Variants of a Nanobody Against the Flagellar Brake Protein YcgR

The target was YcgR from Thauera aminoaromatica: MAELSTPSPASPAPLDGGRGDELEKFTLRGARQILQLLQDLITHRGLITAHTGGGHSFMTAVLKVDEERGRVVLDPSPDPQANRRALAAPRLTCVTQLDGIRIQFPLVGLGEGQDKGRPALFAPLPAEMLRLQRREFYRLQVPLAHELSCLLKAEDLARKPVEVSARVIDIGAGGVAVVVPTGAAEFVIGGTLPACRLALPDGEPIELDLEVRNLNRQTQRNGTEQLRVGLRFAALPRAADTRIQRYIFKTERALNAKARGGL

The starting nanobody, numbered sequentially along its chain, was: QWQLVESGGGLVQAGGSLRLSCTASGRTFSSYDMGWYRQTAGNEREWVAFIYSGGNTTYADSVKGRFTISRDNAKNTVYLQMNSLKPEDTAVYYCAAGYDYHAEYSLPEEYDSWGQGTPVTVSS

The two are predicted to dock like this:
């Protein structure tokens, strides 16, 4: 029954964020496979979230692969601070999605320069990439027109209850990511937000408990910064899970039909 | 608490060799990608070598063929074997660790640990 007087802010357990044995089967190590995947990202104009550490990231894209020099070329941020953090970071952790498959890879040795007279970021080709071809890792990018929102029951800086209406930017089987206004609430990784309400288009809001998994100050392609909060569903009832899966499926089909028919 | 300790630096003649070590305490290396970096006075840190958790390696052009990065996961240690050293390799050498993302939902908050560095001086 010993009481801790002053807990450390750092997590006491080993981090489980590295690649475990389960993830090794999704790891690409062949040079040809990596080049093809990077080319596919270019062809599909995939947006990439590049994490620079310290809870910061920026949106980018692969502009080209310079195979002769063994380099990937990235679009720089219009925000000079985002570029400085990227150049100072030990590595970028790049995350994106292609055809419903989560793609993740590190970039090291980032430098700045010019590509066809335009500013660009350069890095050696990654020697490994993670391609998570499993449905439970899929995150639907929520169309802006759906205006999906989640009412969060959180606390302000004074630890007083506040309600925050947050826009849902992606949703998957295990959780949502939301954007919250600067200063609207304080979030703690590992903290629980009870009785939040997720508004889906097809009925009444779903009441659910959420766990804060990630806090990220994300610089958008236009240079503006927003706070992205990654939230895990805690103890999701089957009926709520069914509604979420139905929303994801219908929206995927609509987006895929638009992509096939569009010009 | 995550701590990185570099060692093995010193003074060496041009053409000589050194082996740097970086040992972590408080966490297990086996799931992490690791890197070596260097910094000269008045300049930004420069990436030198990188080793993936799966064992693949990549190197900056300036050190290819001369430096070798390796890891011993049982000892939570990353090494940098530096051969054919040149005066321009003179710098403080740092190792860095970062998290690989656990793939469920989003990346954890990460990436702010550097070791204190180990100085390397290569005399002509």
């Amino acid at each position: 029954m010993a009481e801790l007087s002053t807990p450390s802010p750092a997590s006491p357990a080993p981090l489980d964020g590295g690649r475990g044995d389960e993830l090794e089967k999704f790891t690409l190590r062949g040079a040809r496979q990596i080049l093809q995947l990077l080319q596919d990202l270019i062809t599909h104009r995939g947006l990439i979230t590049a994490h620079t550490g310290g809870g910061h990231s920026f949106m980018t894209a692969v502009l080209k692969v310079d195979e002769e020099r063994g380099r990937v070329v990235l679009d720089p941020s219009p925000d000079p601070q985002a570029n400085r953090r990227a150049l100072a970071a030990p590595r970028l952790t790049c995350v994106t999605q292609l055809d419903g498959i989560r793609i993740q890879f590190p970039l090291v040795g980032l430098g700045e320069g010019q590509d066809k007279g335009r500013p660009a970021l350069f890095a050696p080709l990654p020697a490994e990439m993670l391609r998570l071809q499993r449905r439970e890792f899929y995150r639907l990018q929520v169309p802006l027109a759906h205006e999906l929102s989640c009412l969060l029951k959180a606390e302000d800086l004074a630890r007083k209850p506040v309600e925050v209406s947050a826009r849902v930017i992606d949703i998957g089987a295990g959780g949502v990511a939301v954007v919250v206004p600067t200063g609207a609430a304080e979030f703690v990784i590992g903290g629980t937000l009870p009785a939040c309400r997720l508004a889906l288009p097809d009925g009444e809001p779903i009441e659910l408990d959420l766990e804060v998994r990630n806090l990220n100050r994300q610089t958008q392609r236009n240079g503006t910064e927003q706070l992205r909060v990654g939230l895990r569903f805690a103890a999701l009832p089957r009926a709520a899970d069914t509604r979420i899966q139905r929303y994801i499926f219908k929206t995927e089909r609509a987006l895929n039909a638009k992509a096939r028919g569009g010009l | 608490q995550w701590q990185l300790v570099e060692s093995g630096g010193g003074l060496v003649q041009a053409g000589g060799s050194l082996r740097l070590s970086c040992t972590a305490s408080g966490r297990t290396f086996s799931s992490y990608d690791m890197g070596w970096y260097r910094q000269t006075a008045g300049n930004e840190r420069e990436w030198v070598a990188f080793i993936y958790s799966g064992g693949n390696t990549t190197y900056a052009d300036s050190v290819k063929g001369r430096f070798t990065i390796s890891r011993d996961n049982a000892k939570n240690t990353v090494y940098l074997q530096m051969n054919s050293l040149k005066p321009e390799d003179t710098a403080v050498y740092y190792c860095a660790a970062g998290y690989d993302y656990h793939a469920e939902y989003s990346l954890p908050e990460e990436y702010d640990s550097w070791g204190q560095g180990t100085p390397v001086t290569v005399s002509s």

All structures and binding outcomes here are predictions, with no measurements behind them.

1. Serine 31 in the binder's CDR1, which lay against target Gly18, was changed to glutamate. Bearing this edit, the binder was predicted to bind far less strongly than the starting design, which remained the running best. No reliable pose emerged, so contacts could not explain the loss. A long, charged side chain may fit poorly against this glycine-rich loop.

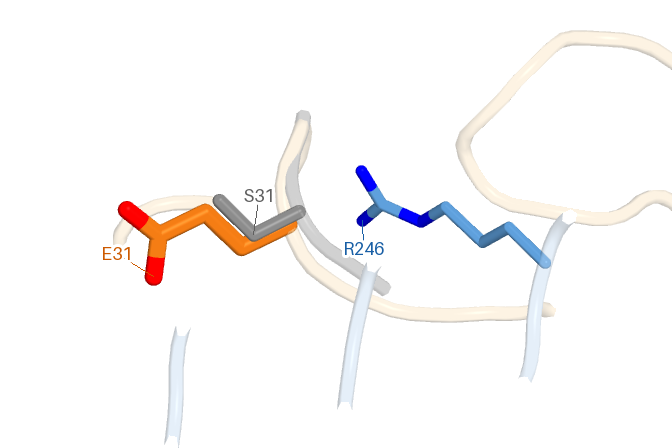
Serine 31 to glutamate near target Arg246, with the old binder overlaid on the new pose, the old side chain gray, the new one orange and target residues blue. Only one of the repeated predictions is pictured each time, with dashes for its possible hydrogen bonds; the discussion ignores those that don't recur across predictions.

2. Leucine 107 in CDR3, which grazed target His51 and Asn214, was changed to glutamine. Versus the running best, this variant probably bound worse in the prediction and was set aside. Gln107 hydrogen-bonded to His51 and rested on Asn214, but the binder shifted and its Asp33 lost a salt bridge to target Arg91, perhaps outweighing the gain.

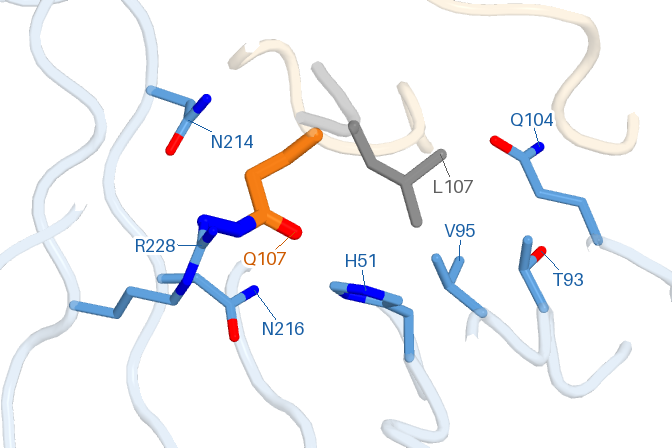
Leucine 107 to glutamine, with target residues including His51 and Asn214.

3. Histidine 102 in CDR3, which contacted target Asp16 and Gly17, was changed to tyrosine. Predicted engagement of the target intensified, and the variant became the running best. Tyr102 lay against target Arg19 and Leu23, while the backbone of binder Tyr101 gained a hydrogen bond to target Gln104. A longer side chain with more nonpolar surface may have reached this patch more easily.

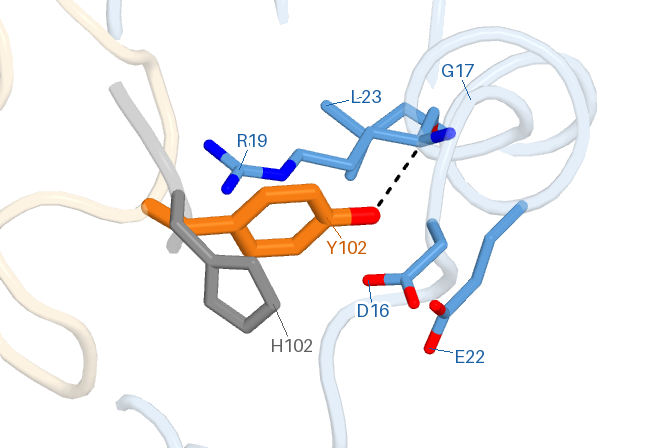
Histidine 102 to tyrosine, with target Asp16, Gly17, Arg19, Glu22 and Leu23.

4. Two CDR3 edits were combined, tyrosine 99 to asparagine and leucine 107 to tryptophan. Tyr99 had brushed target His51, Arg91 and Thr93, and Leu107 had rested on target Leu4. Following these edits, the complex showed essentially unchanged predicted binding, and neither was kept. In a shifted pose, Asn99 made only light contacts, while Trp107 met target Thr6, Pro7, Ala13 and Pro14. Loss of the salt bridge from binder Asp100 to target Arg19 may have offset this packing.

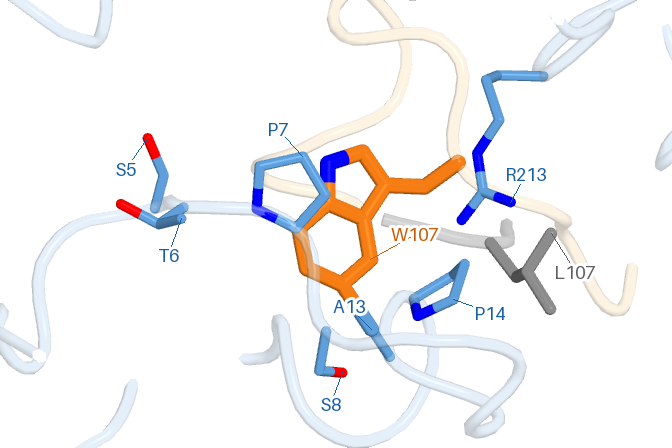
Leucine 107 to tryptophan, with target residues including Thr6, Pro7, Pro14 and Arg213.

5. Phenylalanine 50 to tryptophan in CDR2 was paired with tyrosine 105 to isoleucine in CDR3. Phe50 had covered target Arg91, Pro106 and Val108, and Tyr105 had hydrogen-bonded to target Arg139 and Arg213. Engineered into the running best, the pair greatly loosened predicted binding and was dropped. The binder moved, Trp50 lacked the Pro106 contact, and Ile105 lay instead on target Val95, Arg102 and Gln104. Extra bulk at 50, lost hydrogen bonds at 105, or both could have been responsible.

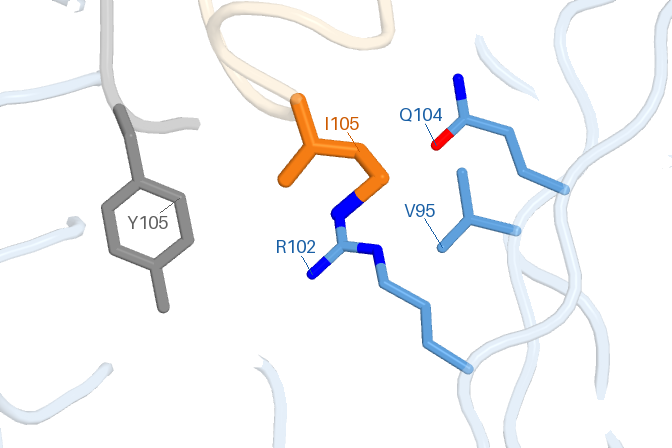
Tyrosine 105 to isoleucine near target Val95, Arg102 and Gln104, with the old binder overlaid on the new pose.

6. Tyrosine 32 to glutamate in CDR1 was combined with phenylalanine 50 to glutamate. Tyr32 had no consistent partner, whereas Phe50 sat on target Arg91, Pro106 and Val108. The binder bearing both edits was predicted to underperform the running best by a wide margin and was discarded. It could not be placed reliably on the target. A charge beside nonpolar Pro106 and Val108 was plausibly costly, although the edit at 32 may also have contributed.

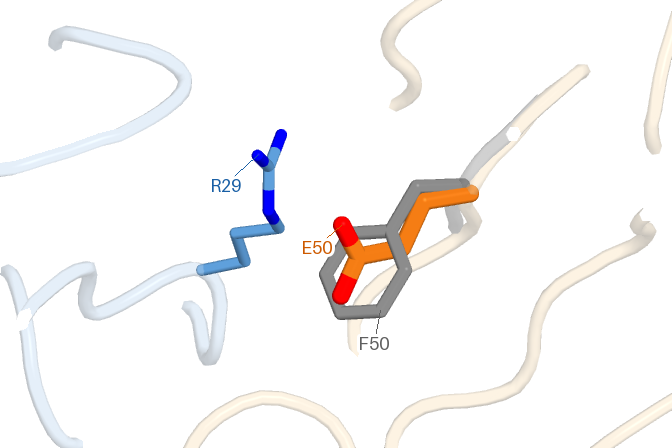
Phenylalanine 50 to glutamate near target Arg29, with the old binder overlaid on the new pose.

7. Phenylalanine 50 to tyrosine was paired with alanine 103 to serine in CDR3. Phe50 occupied the same patch, and Ala103 made no lasting contact. Bearing these edits, the binder was predicted to bind more strongly and became the running best. The pose shifted, but Tyr50 retained target Arg91, Pro106 and Val108, and Ser103 reached target Phe137. Preserving the ring's fit while adding a contact may have helped, though neither edit was tested alone.

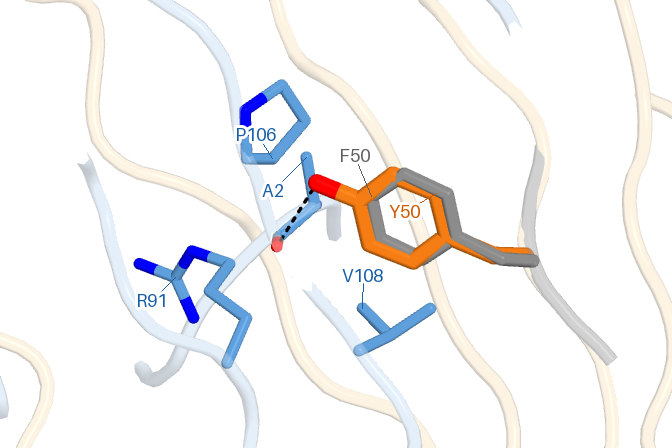
Phenylalanine 50 to tyrosine, with target Ala2, Arg91, Pro106 and Val108.

8. Tyrosine 111 in CDR3, which had no stable target contact in the running best, was changed to alanine. Versus that design, the variant probably bound worse in the prediction and was not kept. Ala111 settled on target Pro90 as the binder moved, and binder Tyr105 lost a hydrogen bond to the backbone of target Gly175. Any penalty may thus have come indirectly, through repositioning of the loop.

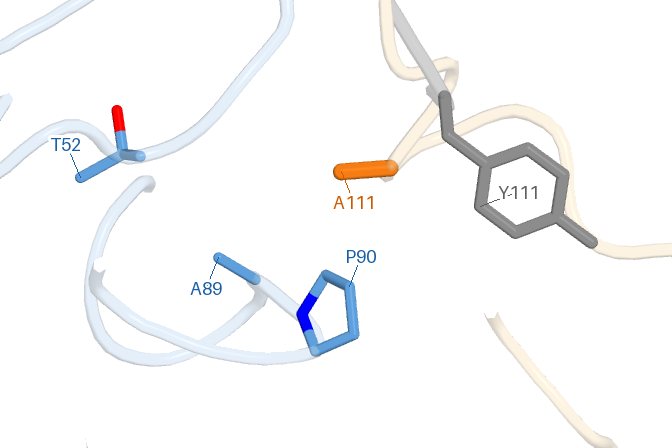
Tyrosine 111 to alanine near target Thr52, Ala89 and Pro90, with the old binder overlaid on the new pose.

9. Alanine 96 at the base of CDR3, lightly touching target Pro90, was changed to arginine. Predicted engagement of the target persisted almost unchanged, and alanine was retained. Arg96 likewise only skimmed Pro90 and formed no salt bridge. Contacts gained and lost elsewhere in the shifted pose apparently balanced.

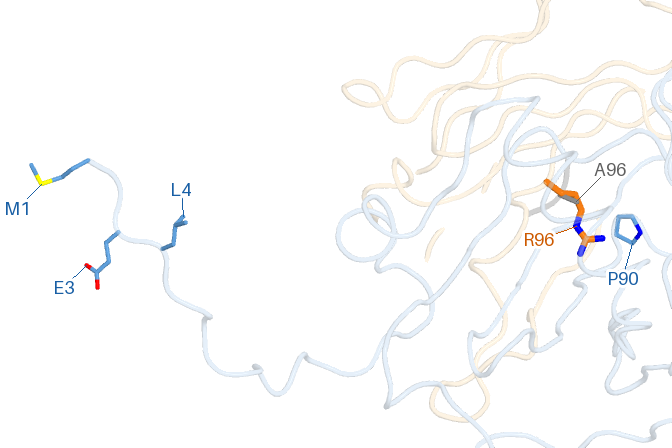
Alanine 96 to arginine, with target Met1, Glu3, Leu4 and Pro90.

10. Asparagine 56 in CDR2 was changed to glycine. It had hydrogen-bonded to the backbone of target Ala127 and held target Glu128 through packing and a bond from its own backbone. Following the edit, the complex showed about the same predicted binding, and the running best stood. Gly56 kept only the backbone bond to Glu128, suggesting that the asparagine side chain had added little.

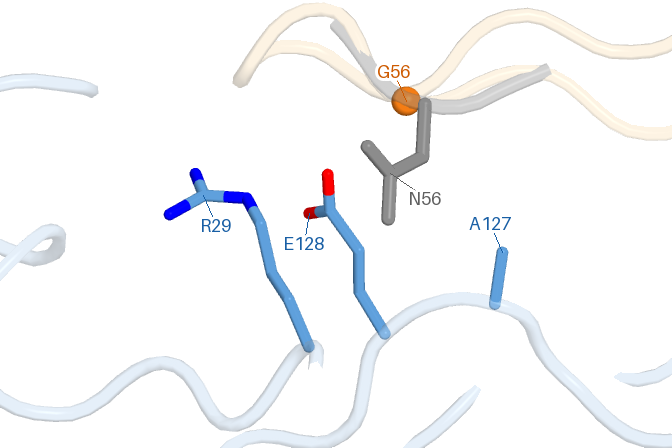
Asparagine 56 to glycine, with target Arg29, Ala127 and Glu128.

11. Asparagine 56, with those same contacts to target Ala127 and Glu128, was changed to serine. Engineered into the running best, the edit tightened predicted binding and was carried forward. Ser56 gave up Ala127 but kept both Glu128 contacts and added a second hydrogen bond to that residue. A short hydroxyl side chain likely suited the carboxylate, offering a bond that asparagine had not made and glycine could not, although the pose also shifted.

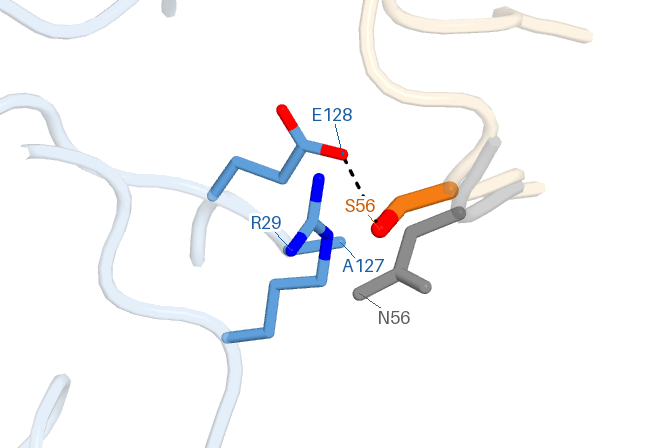
Asparagine 56 to serine, with target Arg29, Ala127 and Glu128.

12. Binder tyrosine 102 was changed to phenylalanine. It had lain against target Leu15, Arg19 and Leu23, with its backbone bonded to target Arg102. The binder bearing this edit was predicted to perform much like the running best, so tyrosine stayed. Phe102 moved to target His51 and Thr93, and its backbone bonded to target Arg102 and Gln104. The hydroxyl therefore seemed dispensable.

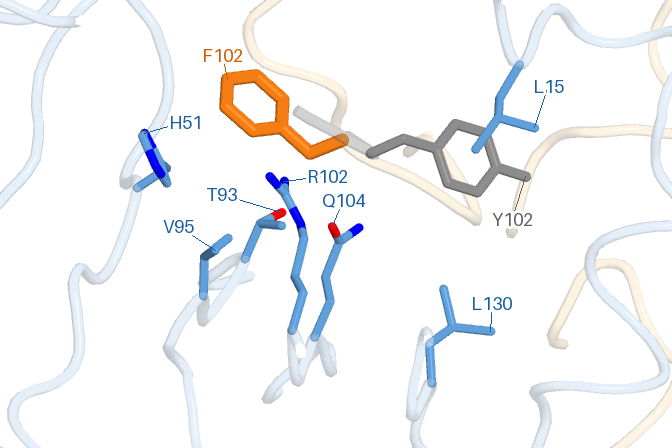
Tyrosine 102 to phenylalanine, with target residues including His51, Thr93, Arg102 and Gln104.

13. Tyrosine 102 to lysine was combined with leucine 107 to glutamine. Binder Tyr102 had the contacts just described, and Leu107 now rested on target Ile189. Following these edits, the complex showed little change in predicted binding, and neither was adopted. In an altered pose, Lys102 met target Pro9, Ala10 and Phe137 but approached the like charge of Arg19. Gln107 kept Ile189 and bonded to the backbone of target Leu215. The new contacts may have compensated for repulsion and for lost salt bridges to target Arg91 and Arg228.

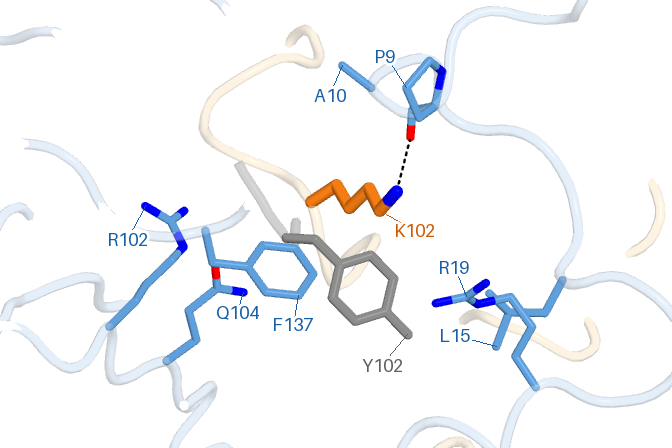
Tyrosine 102 to lysine, with target residues including Pro9, Ala10, Arg19 and Phe137.

14. Proline 108 to glutamine was paired with tyrosine 111 to serine, both in CDR3. Pro108 had grazed target Arg213 and Asn214, and Tyr111 had brushed target Pro90. Versus the running best, the variant was predicted to bind better, and both edits were kept. Gln108 contacted target Ile189 and Asn214 and hydrogen-bonded to the backbones of Arg213 and Leu215, while Ser111 had no regular partner. Unlike proline, glutamine can donate hydrogen bonds from both backbone and side chain, which may explain the gain, but the two edits were not separated.

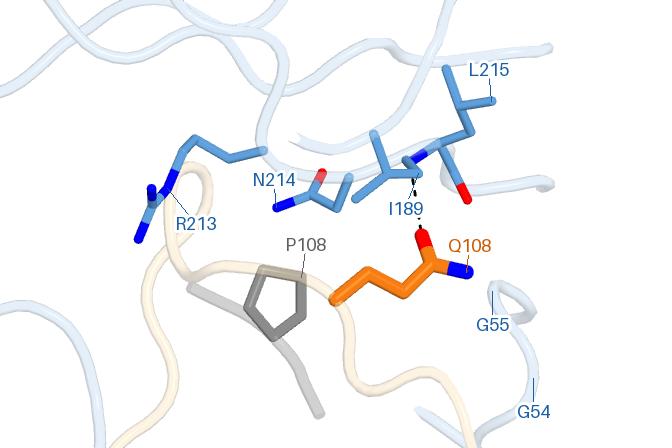
Proline 108 to glutamine, with target residues including Ile189, Arg213, Asn214 and Leu215.

Variant 14 was the overall best, with a confidently modelled interface and far better predicted binding than the start. It carried Tyr50, Ser56, Tyr102, Ser103, Gln108 and Ser111 in this sequence: QWQLVESGGGLVQAGGSLRLSCTASGRTFSSYDMGWYRQTAGNEREWVAYIYSGGSTTYADSVKGRFTISRDNAKNTVYLQMNSLKPEDTAVYYCAAGYDYYSEYSLQEESDSWGQGTPVTVSS

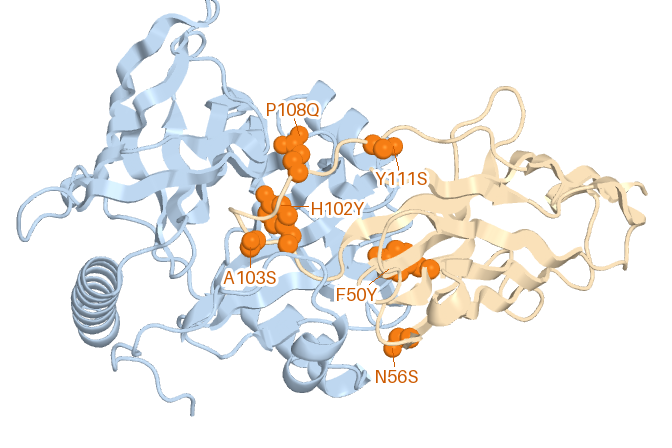
The whole final complex, with the target pale blue, the binder pale orange and side chains that differ from the start as orange spheres.

The predictions favored an aromatic binder face, with Tyr37 and Trp114 on target Pro90, and Trp47, Tyr50 and Tyr52 across the surface around target Pro106 and Val108. Polar groups completed it: acidic Asp33 and the Tyr50 hydroxyl held target Arg91, and a small hydroxyl side chain at 56 suited target Glu128.

In CDR3, the favored design placed Tyr101 on nonpolar target residues, acidic Glu104 between target Arg102 and Arg139, and Tyr105 and Gln108 along the target strand from Arg213 to Leu215. Binder position 102 preferred tyrosine to histidine but tolerated phenylalanine, as well as lysine alongside Gln107.

The predictions disfavored glutamate at 31 and, less certainly, glutamine at 107 or alanine at 111 as single edits. They also argued against Trp50 with Ile105 and Glu32 with Glu50, although these were judged only as pairs.